Mutating an antibody Fv against a Streptomyces condensation domain-containing protein

The starting design is a 232-residue antibody Fv with no reliably predicted position on its target, a condensation domain-containing protein from Streptomyces.

Target sequence, possibly a single domain: MDGLDQLARHDVVHAALGMHPDGITGLSSSLFSLAIRPAEPSRLHLTVAREALAAARSPLWKSSTRRIVDLPSELPCYLVAGTISVPGIEQPLFQAKVTTAHADGLHFLVLDLTSAALQYLDSYTEIIEAITHTISFSDPEPKPAPPGPPATSRILEVLQ

Starting design: VH: QVQLVQSGAEVKKPGASVKVSCKASGYTFTNFAMHWVRQAPGQGLEWMGWISTNGRSTNYTQMFQGRVTMTRDTSISTAYMEVSRLRSDDTAVYYCARWGSGDTDHFGLHVWGKGTTVTVSS VL: QSALTQPPSASGSPGQSVTISCTGTSSDVGDLDLVSWYQQHPGKAPKLMIYEEDERPSGVPDRFSGSKSGNTASLTVSGLQAEDEADYYCSSLLLIKTGVFGGGTKLTVL

Predicted starting complex, target first:
């Protein structure tokens, strides 16, 4: 509950934790999160671009790459991925972040995949791109979301 | 090593069409979108439109809606821009320009073709 | 029409600094963001000099610098040299699948 409370304070509406073998440390973990944030409808695409740029300029990156993801929906979608150095953690971590517009025209989305399992970099990038495509395909018509935490989302099903 | 090689100069009459090619080399063509920019003699740069990495999406400036078609052929790493119903004020140098810097999509038009001069005269 | 306003000309002597401004003009644009700067010599294709407001592509000398304050972006050319004489365009790619260019500034080296 404490971990979910911290994620909710940052507008995270979905999270998943993975544990898997790691030949270097014996065991590694991965965290996926989805955050949904409001945006001005007339400025939604600019807001997505600004948030993607802010994510790419984080001082935590030791190295990163950026990519524009072409969605069938034509919604703006940006990926930044690479290795980060987190204070208090000696081992570098992999992080991939996707910033994109919600189909409702009222929100933008931030997807974050962070992992200690650096040997899976390309696979994790492919996974987060696939999740991004699934969200855009399965998102509802633009309407106010119901109150309370969302039920199981399509993203969590893809991750699992 | 990264470059965009455009087709040669064209002279056209009003009412005709022109199709300019832009052949990419030195990078993975399918990872980058392509923009088209024109410049009339003595004038500034004018953005015309954009085509997505896979060629399924386009967006054009309002003044070109219905007159411009942008396409790409990934098998030969070539983008195309066609303007129909040419007018004398379509006389310009037409550039292709790639969004992004090499292995990353930094914002901006990082790679430019040398331009294709299109002259429309009676 | 979402215009970016640049002065039509600027000038300086060799070794001096010159600053070229780029100002967004409408509430439809809001705060100017994601500004890039292009240099164009006569008869040549444009060349990217500054992207993302203040970053230089590889191979661009550090005497070219960019900044942004509010709705105004600036390109500064220090240590002015004869080869810097060119046209300079700002661009704001407000939606990355669309673009707009400023009207251009002719920089003369005296």
């Amino acid at each position: 509950m404490d971990g979910l409370d911290q994620l909710a304070r940052h507008d995270v509406v979905h999270a998943a934790l993975g544990m898997h073998p790691d030949g270097i440390t014996g065991l590694s973990s991965s965290l996926f999160s989805l955050a949904i944030r409001p945006a001005e409808p007339s400025r939604l695409h600019l807001t997505v671009a600004r948030e993607a740029l802010a994510a790419a300029r984080s001082p935590l990156w030791k190295s990163s790459t950026r990519r524009i993801v072409d969605l069938p929906s034509e919604l703006p979608c940006y990926l930044v991925a690479g290795t980060i150095s987190v204070p208090g953690i000696e081992q570098p971590l992999f992080q991939a972040k996707v910033t994109t517009a919600h189909a409702d025209g009222l929100h933008f989305l931030v997807l974050d995949l962070t992992s200690a399992a650096l040997q899976y970099l390309d696979s994790y990038t492919e996974i987060i791109e696939a999740i991004t495509h699934t969200i855009s395909f399965s998102d509802p018509e633009p309407k106010p979301a119901p109150p309370g935490p969302p039920a199981t989302s399509r993203i969590l099903e893809v991750l699992q | 090593q990264v470059q965009l090689v455009q087709s040669g100069a064209e002279v056209k009459k009003p009412g005709a069409s022109v199709k300019v090619s832009c052949k990419a080399s030195g990078y993975t063509f399918t990872n980058f979108a392509m923009h088209w920019v024109r410049q009339a003699p003595g004038q500034g740069l004018e953005w015309m439109g954009w085509i997505s990495t896979n060629g399924r999406s386009t967006n054009y400036t309002q003044m070109f809606q219905g007159r411009v078609t942008m396409t790409r052929d990934t098998s030969i790493s070539t983008a195309y821009m066609e303007v129909s119903r040419l007018r004398s004020d379509d006389t310009a140098v037409y550039y292709c320009a790639r969004w992004g810097s090499g292995d990353t999509d930094h914002f901006g038009l990082h790679v430019w073709g040398k331009g294709t001069t299109v002259t429309v005269s009676s | 029409q979402s215009a970016l306003t640049q002065p039509p000309s600027a000038s300086g002597s060799p070794g001096q600094s010159v600053t070229i401004s780029c100002t967004g003009t409408s509430s439809d644009v809001g705060d100017l963001d994601l500004v890039s700067w292009y240099q164009q010599h006569p008869g040549k294709a444009p060349k990217l000099m500054i992207y993302e407001e203040d970053e230089r592509p590889s191979g661009v000398p550090d005497r070219f610098s960019g900044s942004k304050s509010g709705n105004t972006a600036s390109l500064t050319v220090s240590g002015l040299q004869a080869e810097d004489e060119a046209d300079y365009y700002c661009s704001s790619l407000l939606l990355i699948k669309t673009g707009v260019f400023g009207g251009g500034t002719k920089l003369t080296v005296l």

All structures and outcomes here are computed predictions, untested by experiment. The prefixes H: and L: mark the binder's heavy and light chains, each numbered sequentially, and unprefixed residues belong to the target. Each variant is compared with the parent sequence, meaning the best design so far.

1. Problem: H:F107I replaces an aromatic ring in CDR-H3 with a branched chain. H:Phe107 has no established contacts. What happens? Solution: Predicted affinity is lower. Neither design docks convincingly, so contacts cannot explain why.

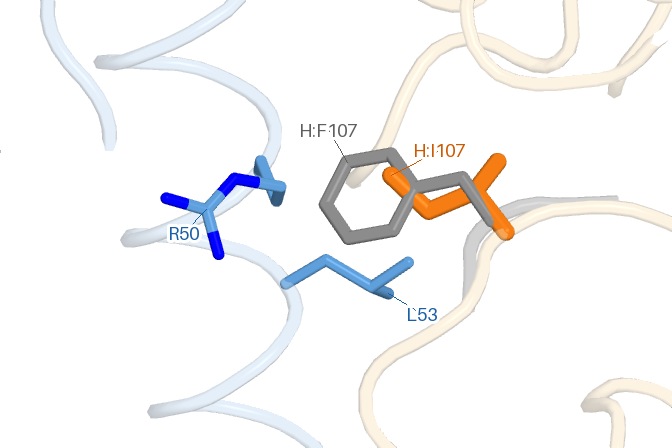
H:F107I is overlaid near Arg50 and Leu53, with the old side chain gray, the new one orange and target residues blue. Only one of the repeated predictions is pictured each time, with dashes for its possible hydrogen bonds; a bond that most other predictions lack is treated as absent in the text.

2. Problem: H:H106A trims the neighboring histidine, also without known partners, to alanine. How does binding respond? Solution: Predicted binding is weaker. The binder's position remains uncertain, leaving the cause open.

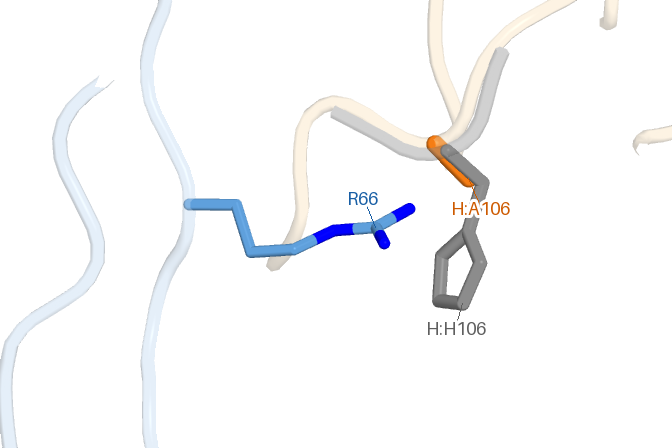
H:H106A is overlaid near Arg66.

3. Problem: H:T53H puts an imidazole ring in CDR-H2, where the threonine has no defined contacts. What follows? Solution: Predicted affinity falls, again without a dependable structure to interpret.

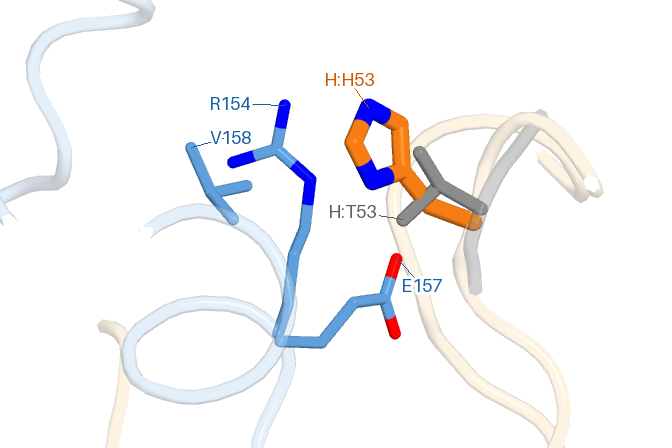
H:T53H is overlaid near Arg154, Glu157 and Val158.

4. Problem: H:T53R gives the same position a long, positive side chain. What follows? Solution: Predicted affinity rises, and this becomes the parent sequence. The binder now adopts a credible pose, with H:Arg53 packing against Ile68 and Asp70, hydrogen bonding to the Ile68 backbone and forming a salt bridge with Asp70. Arginine probably offers reach and charge that threonine and histidine lack, despite the like-charged Arg67 nearby.

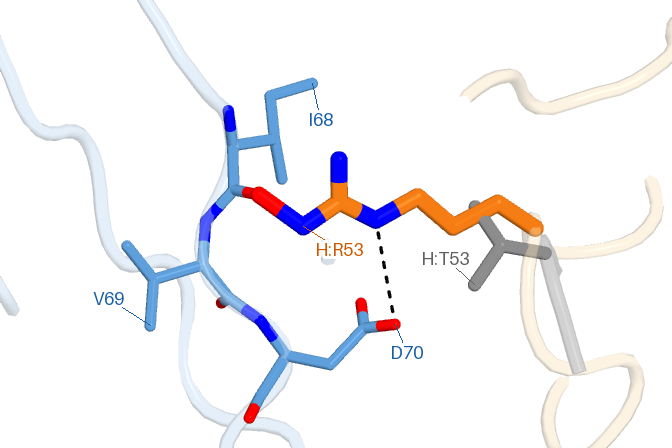
H:T53R is overlaid near Ile68, Val69 and Asp70.

5. Problem: L:D33E lengthens a CDR-L1 aspartate that touches Leu46 and forms a salt bridge with Arg50. What is the effect? Solution: The variant is predicted to bind more weakly, and its placement becomes uncertain. Since charge is conserved, the extra length may be the difficulty.

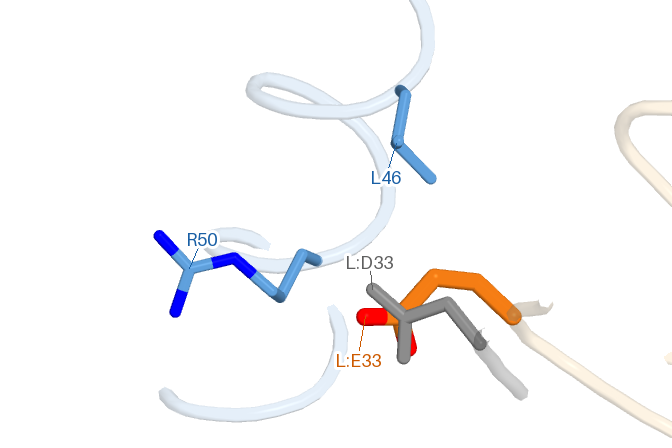
L:D33E appears with Leu46 and Arg50.

6. Problem: L:E55Y replaces a CDR-L2 glutamate salt-bridged to Arg57. How does tyrosine compare? Solution: Predicted affinity is about the same, so the parent sequence stays. The pose shifts, and L:Tyr55 lies against Arg57 and hydrogen bonds to it, perhaps offsetting the lost charge pair.

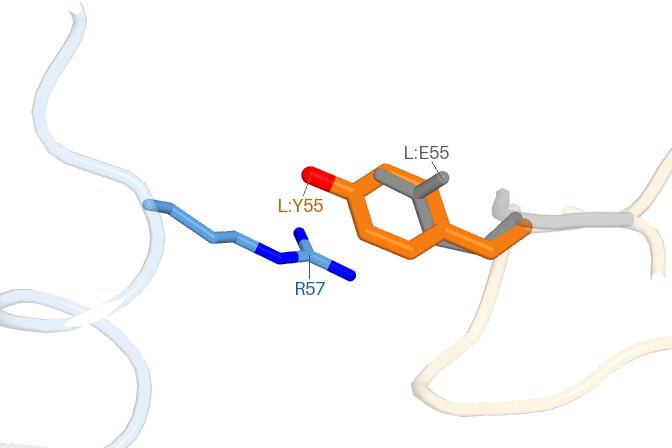
L:E55Y appears with Arg57.

7. Problem: L:L34W enlarges a CDR-L1 leucine resting against Ala49, Arg50 and Leu53 on a target helix. What results? Solution: Predicted affinity is far lower. No trustworthy pose remains, suggesting that the indole is too bulky for this spot.

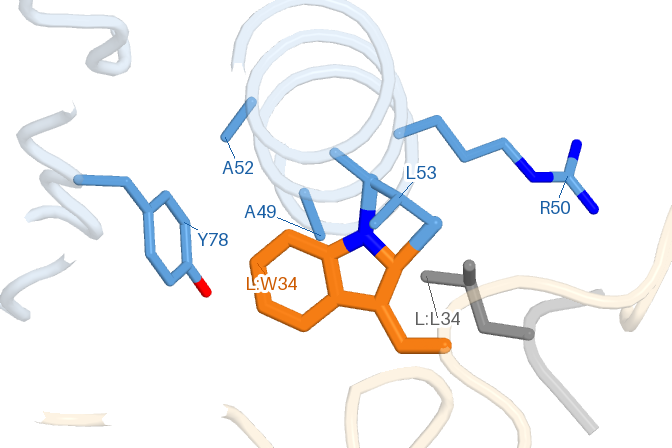
L:L34W appears with Ala49, Arg50, Ala52, Leu53 and Tyr78.

8. Problem: L:E52K reverses a CDR-L2 charge. The glutamate touches Leu53, makes a backbone hydrogen bond to Arg57 and forms a salt bridge with Arg66. How does the variant fare? Solution: Predicted binding is much weaker, and the docking becomes unreliable. Lysine likely turns attraction to Arg66 into repulsion.

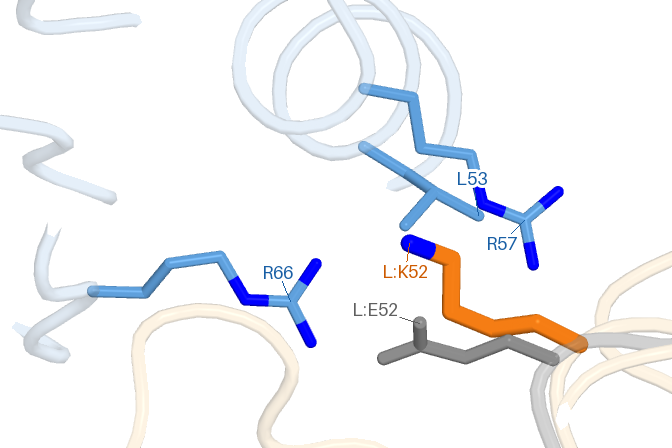
L:E52K is overlaid near Leu53, Arg57 and Arg66.

9. Problem: L:G30S adds a small side chain to a CDR-L1 glycine that only grazes Arg43. What happens? Solution: Predicted affinity falls, and the pose is no longer clear. So faint a contact explains little, though the loop may need glycine's backbone freedom.

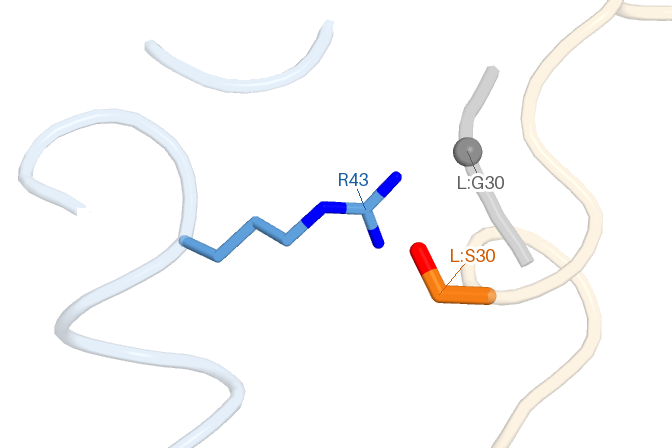
L:G30S is overlaid near Arg43.

10. Problem: H:F107G removes the CDR-H3 ring, which now rests on Ala49 and Tyr78. What is the outcome? Solution: This variant is predicted to bind far more weakly and cannot be placed with confidence. Lost hydrophobic packing and a looser loop may both contribute.

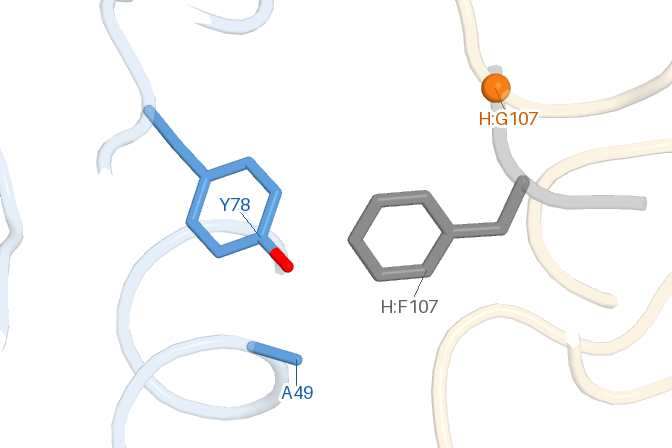
H:F107G appears with Ala49 and Tyr78.

11. Problem: L:L34I swaps the leucine against Ala49, Arg50 and Leu53 for its isomer. What results? Solution: Predicted affinity is far higher, and the mutation is carried forward. L:Ile34 touches the same residues, but the pose shifts. H:Arg53 now packs against Arg67, H:Phe107 reaches Leu53 and H:Asp105 gains a backbone hydrogen bond to Tyr78, while L:Asp33 loses its salt bridge with Arg50. Branching nearer the backbone may seat the Fv so that its heavy-chain loops fit better.

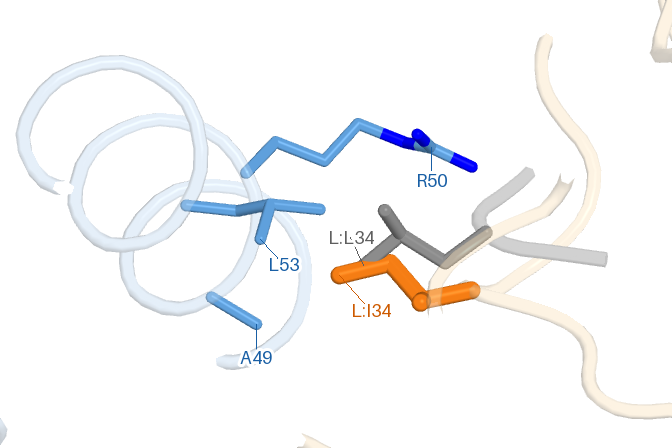
L:L34I appears with Ala49, Arg50 and Leu53.

12. Problem: L:K97H replaces a CDR-L3 lysine lying against His45. How does binding respond? Solution: Predicted binding is essentially unchanged, and the parent sequence stays. L:His97 makes no consistent target contact, so the lysine's packing probably contributes little.

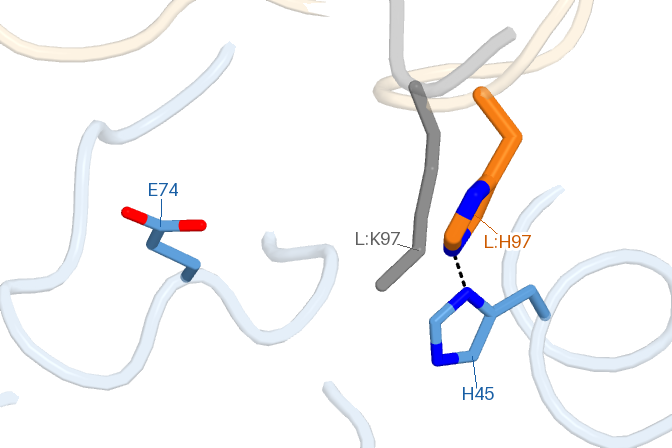
L:K97H appears with His45 and Glu74.

13. Problem: H:F107V puts valine where phenylalanine spans Ala49, Leu53 and Tyr78. What follows? Solution: Predicted affinity is lower. Valine keeps no stable hold on the target, and H:Asp105 loses its backbone hydrogen bond to Tyr78. Together with the isoleucine and glycine variants, this suggests a need for the ring's reach and broad face.

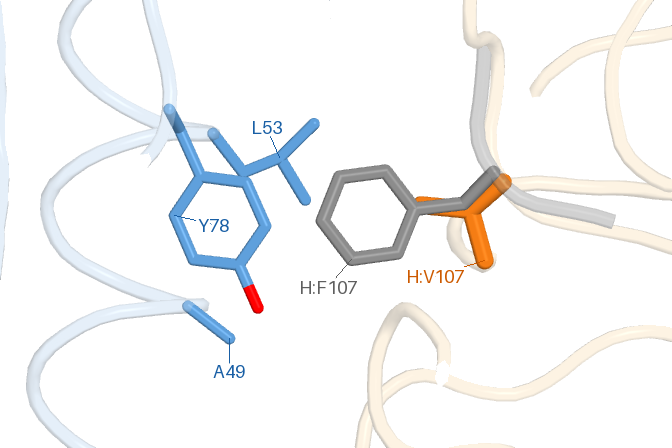
H:F107V appears with Ala49, Leu53 and Tyr78.

14. Problem: H:N54S shortens a CDR-H2 asparagine that just brushes Asp70. What is the effect? Solution: Predicted affinity holds about level, and the mutation is not kept. H:Ser54 hydrogen bonds to Asp70 through both backbone and side chain, but L:Asp31 loses a salt bridge with Arg43. The changes may cancel.

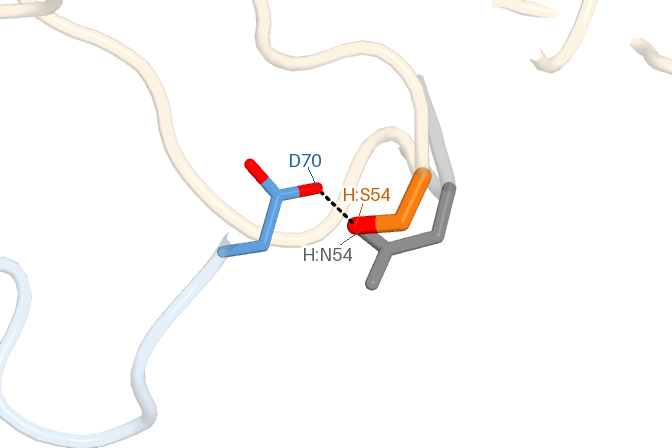
H:N54S appears with Asp70.

15. Problem: L:I34Y replaces the isoleucine against Ala49, Arg50 and Leu53. How does tyrosine compare? Solution: Predicted affinity falls sharply, and the binder has no dependable placement. As with tryptophan, a large ring probably crowds the helix.

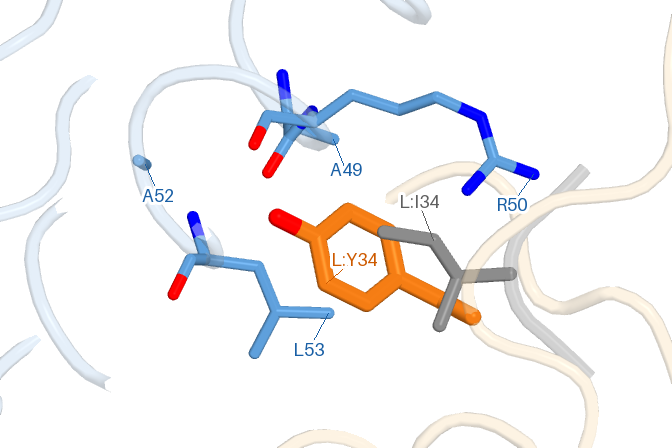
L:I34Y is overlaid near Ala49, Arg50, Ala52 and Leu53.

16. Problem: H:T104N puts an amide in CDR-H3, where threonine hydrogen bonds to the Arg66 backbone. What happens? Solution: The variant is predicted to bind more tightly and becomes the parent sequence. H:Asn104 keeps that bond and adds packing against Thr65. Elsewhere, L:Glu55 settles against Arg57 and L:Ile96 against His45 and Leu75, while L:Asp33 leaves Leu46. The longer side chain may fit this target strand more closely.

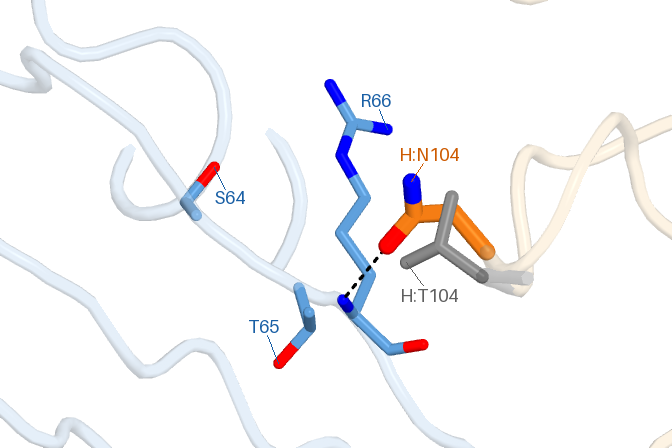
H:T104N appears with Ser64, Thr65 and Arg66.

The best design combines H:T53R, L:L34I and H:T104N. Its predicted binding is far stronger than the starting design's, and its interface is modelled with confidence.

Final design: VH: QVQLVQSGAEVKKPGASVKVSCKASGYTFTNFAMHWVRQAPGQGLEWMGWISRNGRSTNYTQMFQGRVTMTRDTSISTAYMEVSRLRSDDTAVYYCARWGSGDNDHFGLHVWGKGTTVTVSS VL: QSALTQPPSASGSPGQSVTISCTGTSSDVGDLDIVSWYQQHPGKAPKLMIYEEDERPSGVPDRFSGSKSGNTASLTVSGLQAEDEADYYCSSLLLIKTGVFGGGTKLTVL

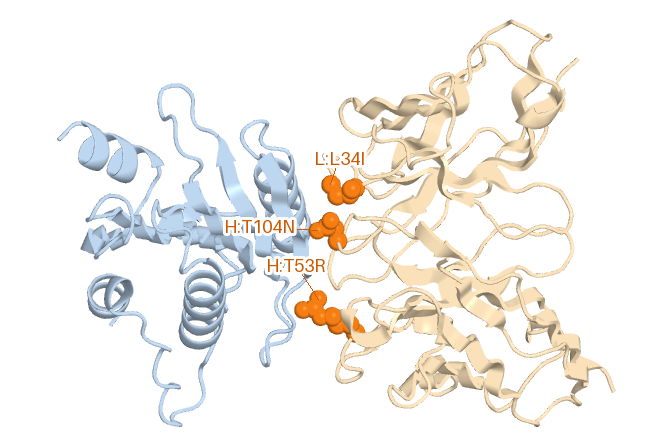
The final complex shows the target in pale blue, the binder in pale orange and the mutated side chains as orange spheres.

On the target's helical face, the predictions favor hydrophobic side chains of particular shapes. Compact L:Ile34 suits Ala49, Arg50 and Leu53, while aromatic H:Phe107 spans Ala49, Leu53 and Tyr78. Acidic CDR-L2 residues meet the surrounding arginines, with L:Glu52 pairing with Arg66, L:Glu53 with Arg50, and L:Asp54 and L:Glu55 with Arg57.

Along the strand from Thr65 to Ile68, the predictions favor polar residues that both pack and hydrogen bond to the target backbone, notably H:Arg53 and H:Asn104. H:Asp105 does likewise, though no variant tests it. The salt bridge between H:Arg53 and Asp70 is absent from the final model, so arginine's reach may matter more than that pairing.

Positions L:55, L:97 and H:54 tolerate the mutations tried. The predictions argue against large rings at L:34, smaller nonaromatic residues at H:107 and positive charge at L:52. They also favor keeping L:Gly30, L:Asp33 and H:His106, where even modest mutations lower predicted affinity.